# Pairing a minibinder with a strand of a DJ-1/PfpI family protein

An exposed β-strand poses an awkward chemical problem. Its backbone is polar, so a binder that displaces water there must supply hydrogen bonds in return, while the hydrophobic surfaces around it call for side chains of matching shape. This target, a DJ-1/PfpI family protein, presented such a strand with helices and loops on either side. Nothing here was measured experimentally: the structures and binding effects are all computational predictions.

The target sequence: MFERGGIVSSVCHGYCGLLNTRLSDGSYLIAGRKMTGFAWQEEVLARVDKLVPYNAEEEAKARGALYEKAKLPFVSYAVVDGNLVTGQNPGSAKETAEKVAELL

The starting minibinder, 92 residues long: GRVVIHGVLIYVIPVDVPDPGDEVIEADKNTRVVLLHTLGLAGRTIWFYASLEYSSEEPDEEDYKRALEASKKMANKMADTIIKEYEKLKNQ

This is the structural model for those sequences.
Amino acid sequence: MFERGGIVSSVCHGYCGLLNTRLSDGSYLIAGRKMTGFAWQEEVLARVDKLVPYNAEEEAKARGALYEKAKLPFVSYAVVDGNLVTGQNPGSAKETAEKVAELL
Amino acid sequence: GRVVIHGVLIYVIPVDVPDPGDEVIEADKNTRVVLLHTLGLAGRTIWFYASLEYSSEEPDEEDYKRALEASKKMANKMADTIIKEYEKLKNQ
């Protein structure tokens, strides 16, 4: 899919759905890719850190993702790495969508 | 359990690549990816999914519906933005 010009995009906790996605060669889709998603700091500030089953930021890094985040929590931040377009938080939804449109 | 957080996952499918279809990418037993809707644009199909994270394996029904509705609203906003931005760029 992504190897043939498809686009994969996520916003906020959408990247949780990408953590175990694999390419045709068996490698993780996110391995070696620049990306973002809801930061652990944002989970703490939203008071859900004790409710979530795992630290998604750390799980992405463990799978080899080049995870990036804005310096301040809850500001719009989107990352583009080829056909992978990710937004950090709900406020990033518009910017993320705009970058997806640019790749159409 | 409680559905504590949500997010949107999008796949843009080229015309010459098989659709993901109804297959949901399961991250784990605490995360469900649910198809929301599709959008045809630029000769492609765009698939929008809700990614829902739970505090336990079985979500409370009301929390699930609330999170799903919130995800639908975000996905719809993103779909509107994609359409508008694509049309704007196409006219440049």
């Amino acid at each position: 899919m992504f190897e043939r010009g498809g686009i994969v995009s996520s916003v906020c906790h959408g990247y949780c759905g990408l953590l175990n996605t694999r390419l045709s060669d068996g490698s993780y889709l996110i391995a070696g890719r620049k990306m973002t998603g809801f930061a652990w700091q944002e989970e703490v500030l939203a008071r859900v850190d004790k409710l979530v089953p795992y630290n998604a930021e750390e799980e992405a890094k463990a799978r080899g993702a080049l995870y990036e985040k804005a310096k301040l929590p809850f500001v719009s931040y989107a990352v583009v790495d080829g056909n992978l377009v990710t937004g950090q938080n709900p406020g990033s939804a518009k910017e993320t969508a705009e970058k997806v449109a640019e790749l159409l | 359990g409680r559905v504590v957080i949500h997010g949107v996952l999008i796949y843009v499918i080229p015309v010459d690549v098989p659709d993901p279809g109804d297959e949901v990418i399961e991250a784990d037993k605490n995360t469900r990816v649910v198809l929301l809707h599709t959008l045809g644009l630029a000769g492609r199909t765009i698939w929008f999914y809700a990614s829902l994270e739970y505090s336990s394996e079985e979500p409370d029904e009301e929390d699930y519906k609330r999170a799903l509705e919130a995800s639908k609203k975000m996905a719809n906003k993103m779909a509107d933005t994609i359409i508008k931005e694509y049309e704007k760029l196409k006219n440049q």

In the starting model, the binder's first strand ran alongside the target's, with binder V8, I10 and V12 making backbone hydrogen bonds to target V11, S9 and I7. The binder's helix lay against the target's C-terminal helix, and its third and fourth strands met the region around target C16 and P53. A script chose the changes, building each variant from the incumbent, the best design up to that point.

## 1. Y11N

Y11, in the binder's first strand, rested against target M1 and V8 before it was changed to asparagine. Compared with the starting design, Y11N was predicted to bind better, and it became the incumbent.

N11 kept the contact with target M1 and gave up the one with target V8. A small polar side chain may have been easier to accommodate than a ring, though the contacts alone did not explain the gain.

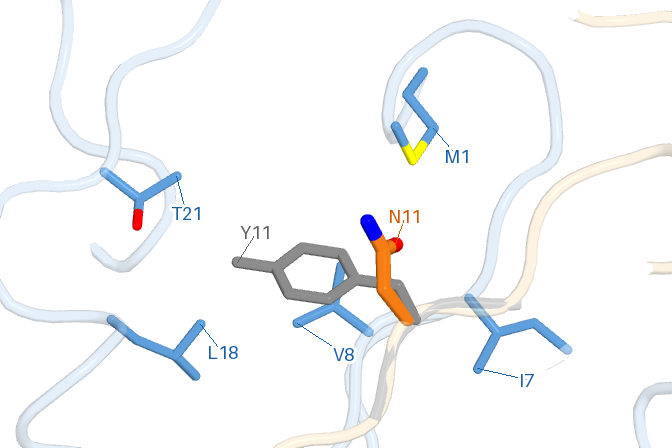
Y11N near target M1, I7 and V8, with the old side chain in gray, the new one in orange and target residues in blue. Only one of the repeated predictions is pictured each time, with dashes for its possible hydrogen bonds; the text goes by what most predictions agree on, which may be fewer bonds.

## 2. L9A and I82P

This variant changed L9, a first-strand residue touching target L18, and I82, a helix residue against target A97 and V100. For predicted binding, the pair was highly detrimental.

The binder could no longer be placed reliably. Alanine removes most of leucine's hydrophobic surface, and proline interrupts a helix's hydrogen bonding, so either change could have been responsible.

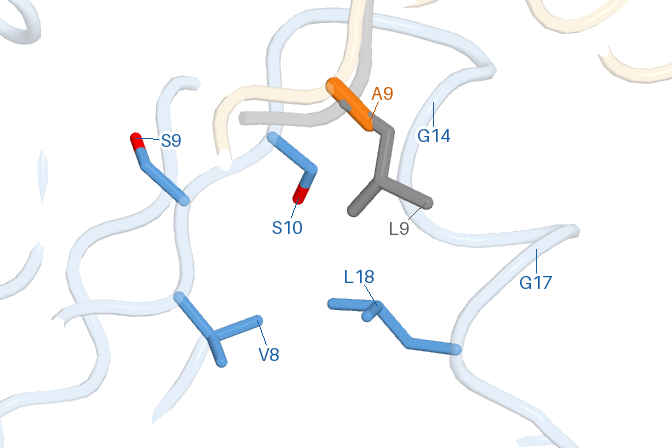
L9A with target S9, G17 and L18.

## 3. L9F and T31L

Binder L9, next to target L18, became phenylalanine. Third-strand T31, which touched target C16 and hydrogen-bonded to target Y54, became leucine. The computed outcome was a steep decline in binding.

No trustworthy bound arrangement emerged. The ring may have crowded the paired strands, and leucine has no hydroxyl to replace threonine's, but the two effects could not be separated.

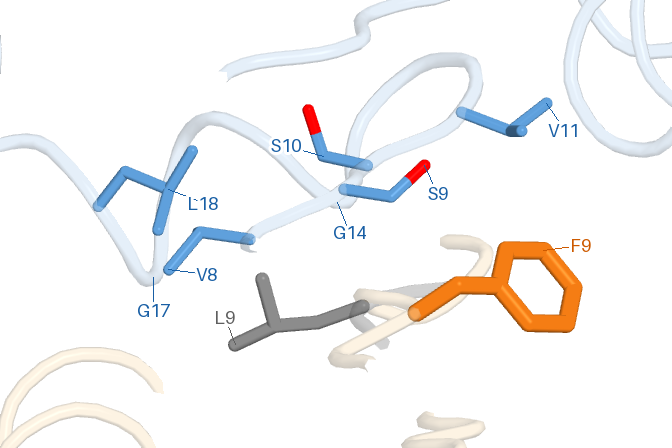
L9F among target V8, G14, G17 and L18.

## 4. E53L

E53, on the binder's fourth strand, lay against target C16 and P53. Once leucine took its place, the binder was predicted to hold the target far more loosely.

Its position on the target became uncertain, leaving no dependable new contacts to read. Cysteine and proline might look like good neighbors for leucine, but glutamate's unbranched stem or charged tip apparently supplied something that leucine could not.

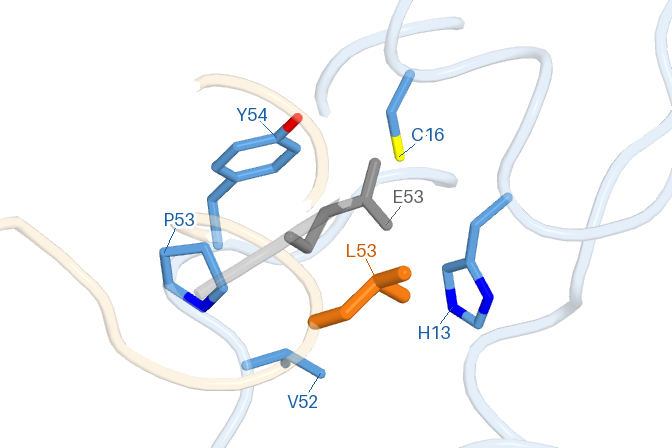
E53L near target C16, P53 and Y54, with the variant overlaid on the earlier design's pose.

## 5. V12W and Y54S

First-strand V12 met target I7 through both packing and a backbone hydrogen bond, while the binder's own Y54, in a loop, only grazed target P53. The variant carrying V12W and Y54S was expected to lose affinity.

W12 preserved the links to target I7 and also reached target G6 and L104, while S54 skimmed target L51 and P53. Elsewhere, binder T31 lost its hydrogen bond to target Y54. That loss may have outweighed the added packing, although neither change could be blamed individually.

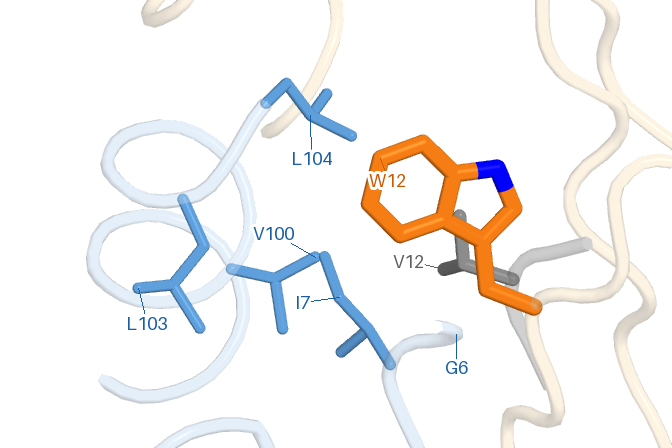
V12W beside target G6, I7 and L104.

## 6. I82Y

In the binder's helix, I82 sat against target A97 and V100 and was changed to tyrosine. Relative to the incumbent, predicted binding was worse.

Y82 had the same partners, and binder T81 picked up target E98. However, binder Y86 left target L104, and binder S51 lost a hydrogen bond to the backbone of target G17. The larger ring probably disturbed how the binder sat, at a cost not repaid by separating binder E85 from the like-charged target E102.

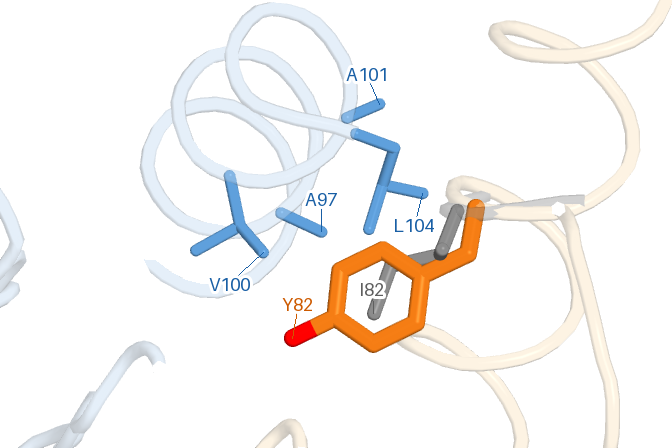
I82Y facing target A97, V100, A101 and L104.

## 7. G7L

G7, in the binder's first strand, had only glancing contact with target V11 through G14. Changing it to leucine was detrimental to modelled binding.

L7 pressed against target H13, G14 and C16, and binder L41 gained contact with target L104, but binder S51 lost its contact with target G14. The leucine may have intruded on space that glycine had left open for a neighbor.

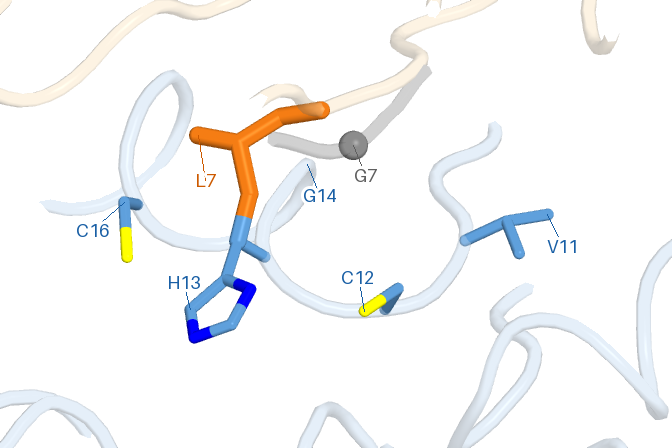
G7L alongside target H13, G14 and C16.

## 8. I13R and S55A

First-strand I13, which touched target M1, became arginine. Binder S55, a loop residue just within reach of target L51, became alanine. The predicted outcome was an improvement, and both changes joined Y11N in the new incumbent.

R13 still lay against target M1, and A55 brushed target L51 and P53. Binder V3 replaced V4 against target L51, while binder A42 eased away from target L104. Arginine can offer its hydrocarbon stem for packing while keeping its charge in water, which may have helped, but the gain could not be assigned to either change.

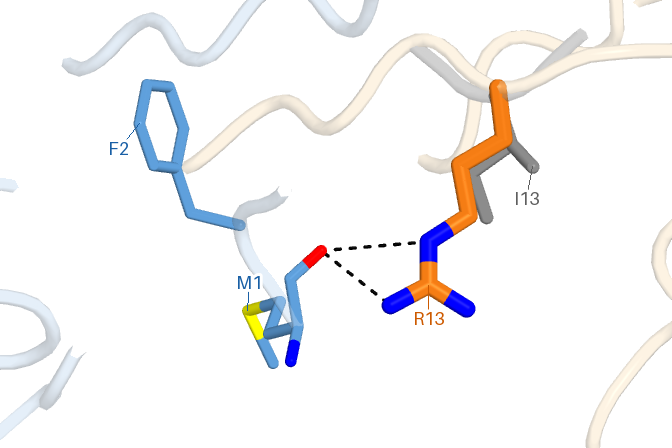
I13R next to target M1 and F2.

## 9. I5A and E53L

First-strand I5 nestled among target H13, V48 and V52, and binder E53 still met target C16 and P53. With I5A and E53L in place, the binder was expected to bind much more loosely.

The model settled on no reliable placement. Trimming I5 plausibly removed useful hydrophobic surface, but E53L had already caused a large predicted loss alone, so the alanine's share remained unknown.

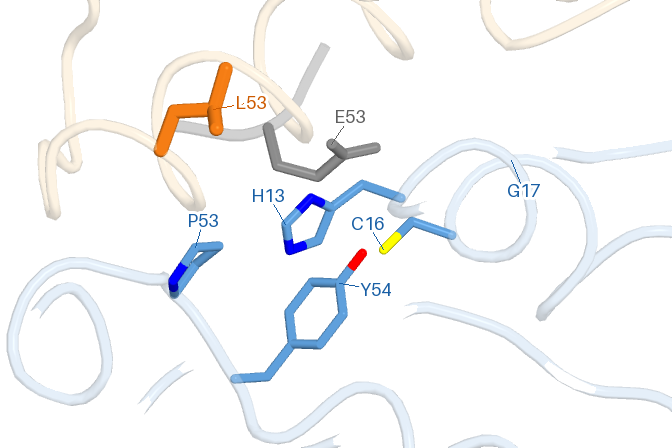
E53L with target H13, C16 and P53, the variant superimposed on the earlier design's pose.

## 10. L9V and E53L

Here E53L, at the contact with target C16 and P53, came with a change to valine at binder L9, which touched target G17 and L18. The variant was predicted to lose a great deal of affinity.

The binder adopted a different pose. V9 had no consistent partner, and L53 sat against target H13 and V48. The new leucine may have favored another patch of the target at the expense of the original fit, with the shorter valine possibly contributing.

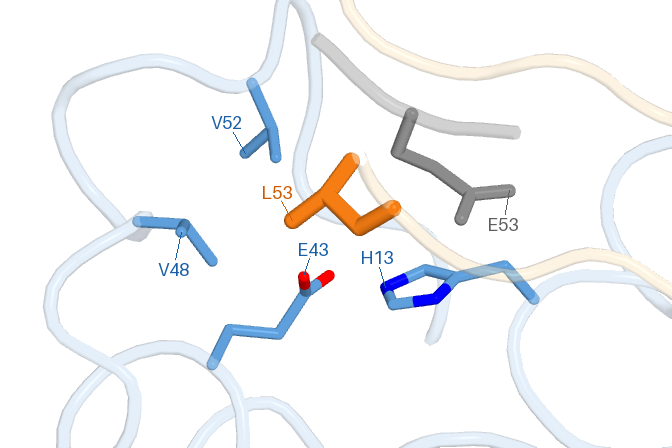
E53L near target H13, E43, V48 and V52, with the old binder overlaid on the new pose.

## 11. E53L

E53L was next made alone, this time in the incumbent carrying I13R and S55A, where the glutamate touched target C16 and P53. Against that incumbent, computed binding was far worse.

The pose shifted, bringing L53 to target H13, V48 and V52. Binder R32 gained contacts with target H13 and C16 and a salt bridge to target E43. In exchange, binder V3 left target L51, binder I5 left target H13, and binder V8 lost its backbone hydrogen bond to target V11. The new interactions apparently could not compensate for disturbed strand pairing and lost packing.

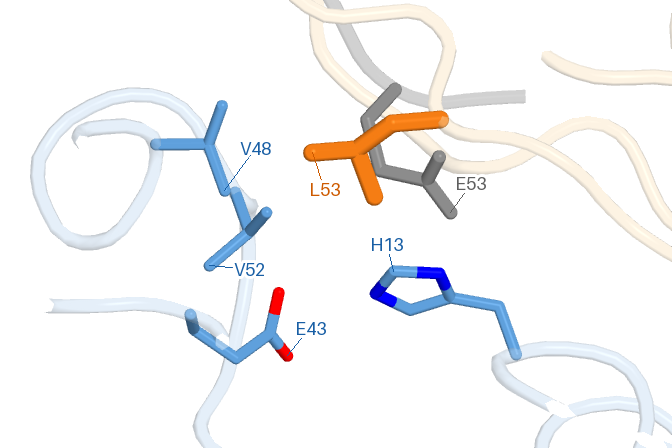
E53L and target H13, E43, V48 and V52, with the old binder superimposed on the new pose.

## 12. I5A and S51M

Binder I5, against target H13, V48 and V52, became alanine. Fourth-strand S51, which touched target G14 and hydrogen-bonded to the backbone of target G17, became methionine. Together they were severely detrimental to predicted binding.

No dependable complex was obtained. Methionine is much longer than serine and lacks its hydroxyl, making it a plausible misfit so close to the target's backbone. The smaller side chain at binder position 5 may also have mattered.

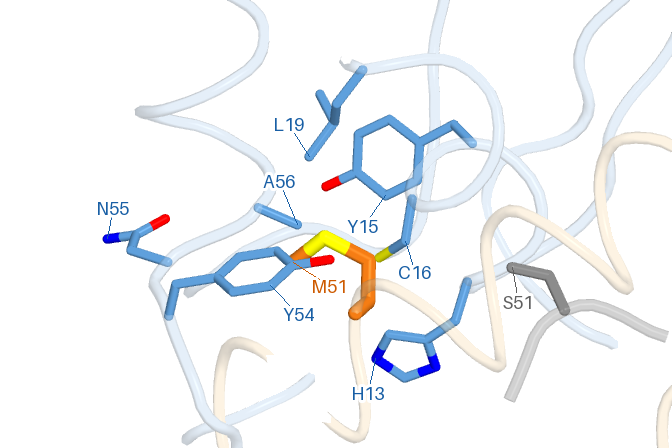
S51M near target H13, Y15 and C16, with the variant placed on the earlier design's pose.

## 13. L9Y

Binder L9, lying against target G17 and L18, was changed to tyrosine. The modelled result was a decline in binding.

Y9 kept target L18 but traded target G17 for target V8. This single change suggested that leucine fitted between the target's strand and helix better than a flat ring with a polar tip. The earlier alanine, phenylalanine and valine variants were consistent with a preference for leucine, though each carried another change.

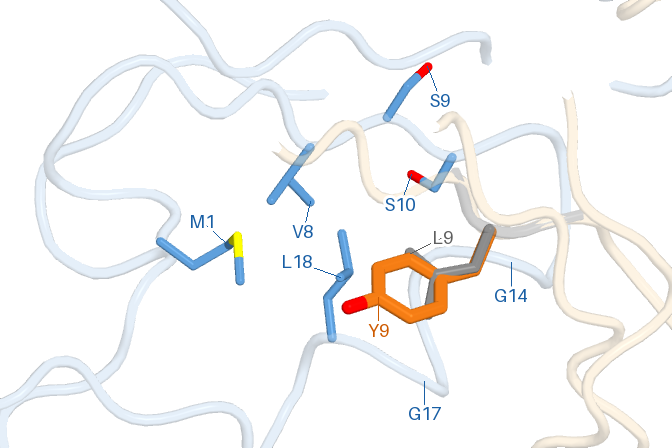
L9Y among target V8, G17 and L18.

## 14. N30D and S51M

Binder N30, in a loop, rested on target P53, while binder S51 met target G14 and the backbone of target G17. Once N30D and S51M were introduced, the predicted grip on the target was far looser.

The bound position was again unresolved. Both variants containing S51M had now behaved this way, which cast suspicion on methionine without isolating it. Aspartate could have added its own cost by bringing a charge up to the target's nonpolar proline.

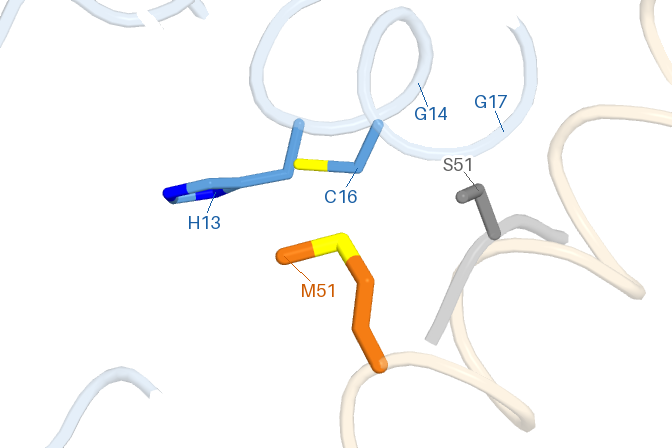
S51M beside target H13, G14, C16 and G17, with the variant mapped onto the earlier design's pose.

## 15. A42S and R44A

Binder loop residue A42 lightly brushed target L104, and fourth-strand R44 leaned on that same leucine. The variant combining A42S and R44A was computed to lose affinity.

S42 remained at the fringe of target L104, while A44 made no lasting contact with the target. Losing arginine's long stem was a likely cause, although the polar serine could not be ruled out.

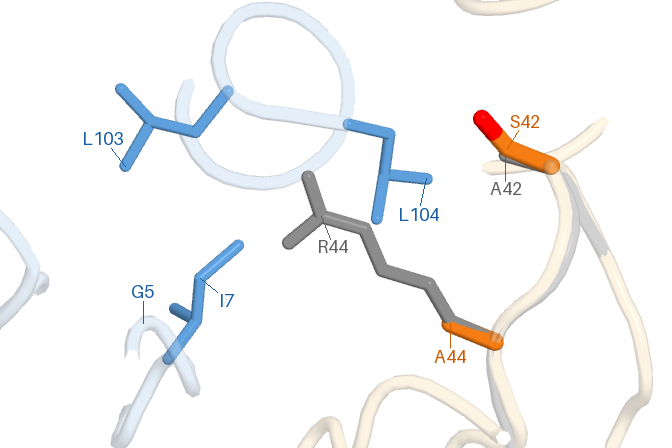
R44A and A42S near target I7, L103 and L104.

## 16. T31E

Binder T31, touching target C16 and hydrogen-bonded to target Y54, became glutamate. The prediction was worse than for the incumbent.

E31 stayed against target C16 but made its hydrogen bond to the backbone of target G17 instead, and binder R44 lost target L104. A short, neutral hydroxyl group probably suited this spot better than a carboxylate, which is costly to pull out of water.

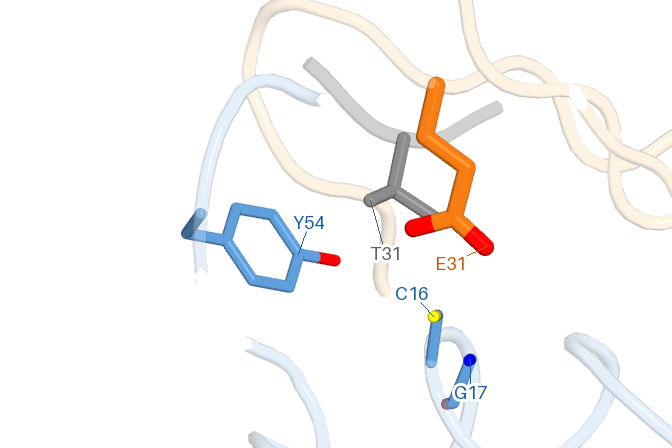
T31E with target C16, G17 and Y54.

## 17. V12L and A27G

Binder V12, paired with target I7, became leucine. Second-strand A27, in marginal contact with target N20, became glycine. The combination was predicted to be detrimental to binding.

L12 retained the pairing and reached target V100, and binder T81 gained target E98. G27 had no stable partner, binder R44 left target L104, and the hydrogen bond from binder T31 to target Y54 disappeared, as it had in variant 5. Extra bulk at position 12 may have nudged the binder's sheet, or glycine may have loosened it.

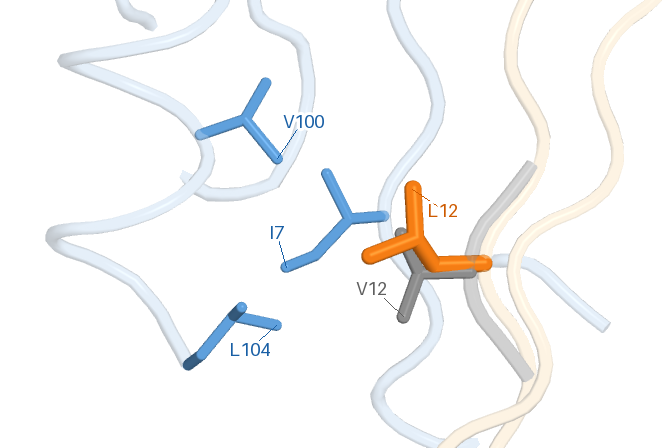
V12L beside target I7, V100 and L104.

## 18. V12P

Binder V12, with its packing and backbone hydrogen bond to target I7, was now changed alone. With proline there, the binder was expected to bind more loosely.

P12 lost both links to target I7 and made only faint contact with target L18. Proline has no amide hydrogen to donate and restricts the backbone's shape, so it probably disrupted this end of the strand pairing.

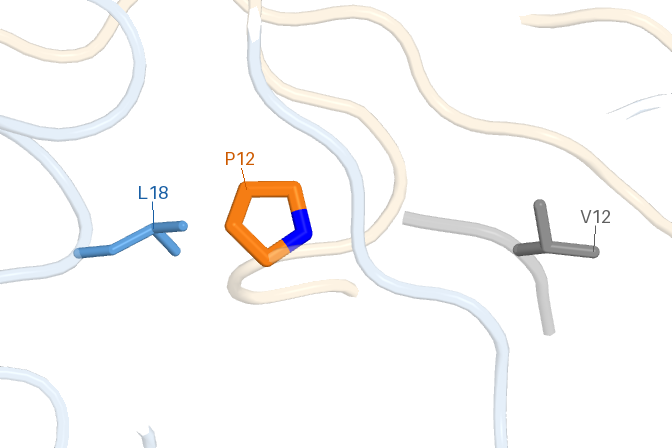
V12P and target L18, with the old binder overlaid on the new pose.

## 19. H6Q

H6, in the binder's first strand, made only passing contact with target C12 and H13. With glutamine in its place, the binder was predicted to bind about as before, and the incumbent was retained.

Q6 grazed the same residues. One polar side chain had replaced another at a position that seemed to contribute little to the interface.

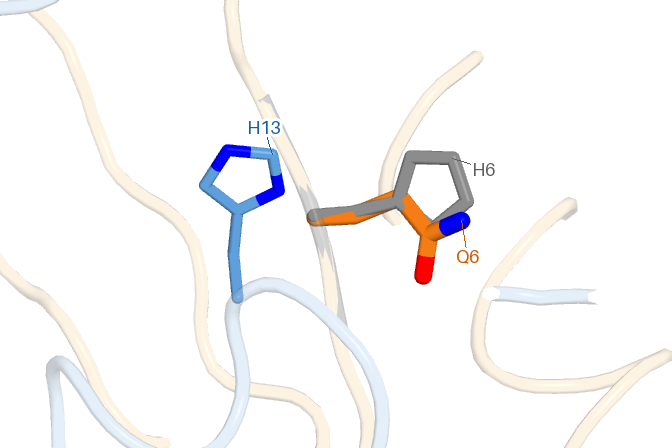
H6Q next to target H13.

## The resulting design

The best design overall was variant 8, carrying Y11N, I13R and S55A. It was predicted to bind far better than the starting design, and its interface was modelled with confidence.

Its sequence: GRVVIHGVLINVRPVDVPDPGDEVIEADKNTRVVLLHTLGLAGRTIWFYASLEYASEEPDEEDYKRALEASKKMANKMADTIIKEYEKLKNQ

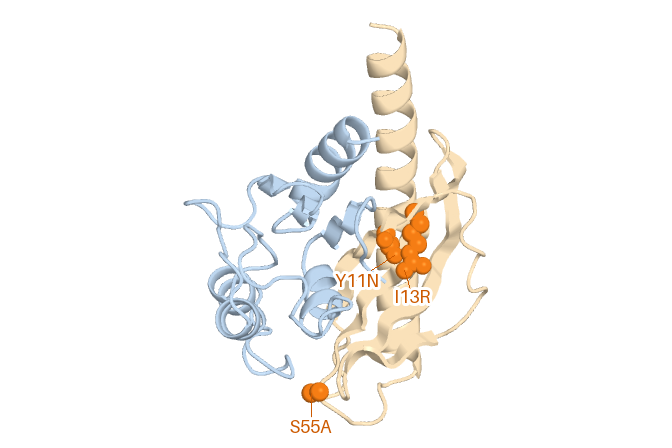
The whole final complex, with the target in pale blue, the binder in pale orange and the side chains changed by Y11N, I13R and S55A as orange spheres.

## What this target wants from a binder

The predictions favored an intact strand pairing, with binder V8, I10 and V12 bonded to the backbone of target V11, S9 and I7. Along that binder strand they favored glycine at 7, leucine at 9 and valine at 12, with hydrophobic I5 reaching target H13, V48 and V52. There was room for polar side chains near target M1: asparagine helped at binder position 11, and arginine at 13 was part of a beneficial pair.

Around target G14, C16, P53 and Y54, the models preferred the binder's existing polar residues. T31 and S51 supplied small hydroxyl side chains for hydrogen bonds, and glutamate at 53 was strongly favored over leucine. On the other flank, binder M74, M78 and I82 laid hydrophobic side chains against the target's C-terminal helix, while binder R44 and Y86 covered target L104. The methionines and Y86 were never varied, so their importance was inferred from contacts alone.

The predictions argued against proline in the pairing strand, tyrosine at binder positions 9 or 82, leucine at 7 or 53, and glutamate at 31. With less certainty, because the changes came in pairs, they also disfavored methionine at 51, proline at 82, larger residues at 12 and alanine at 44. Bigger side chains often made new contacts while established ones disappeared elsewhere, and the models favored keeping the established fit.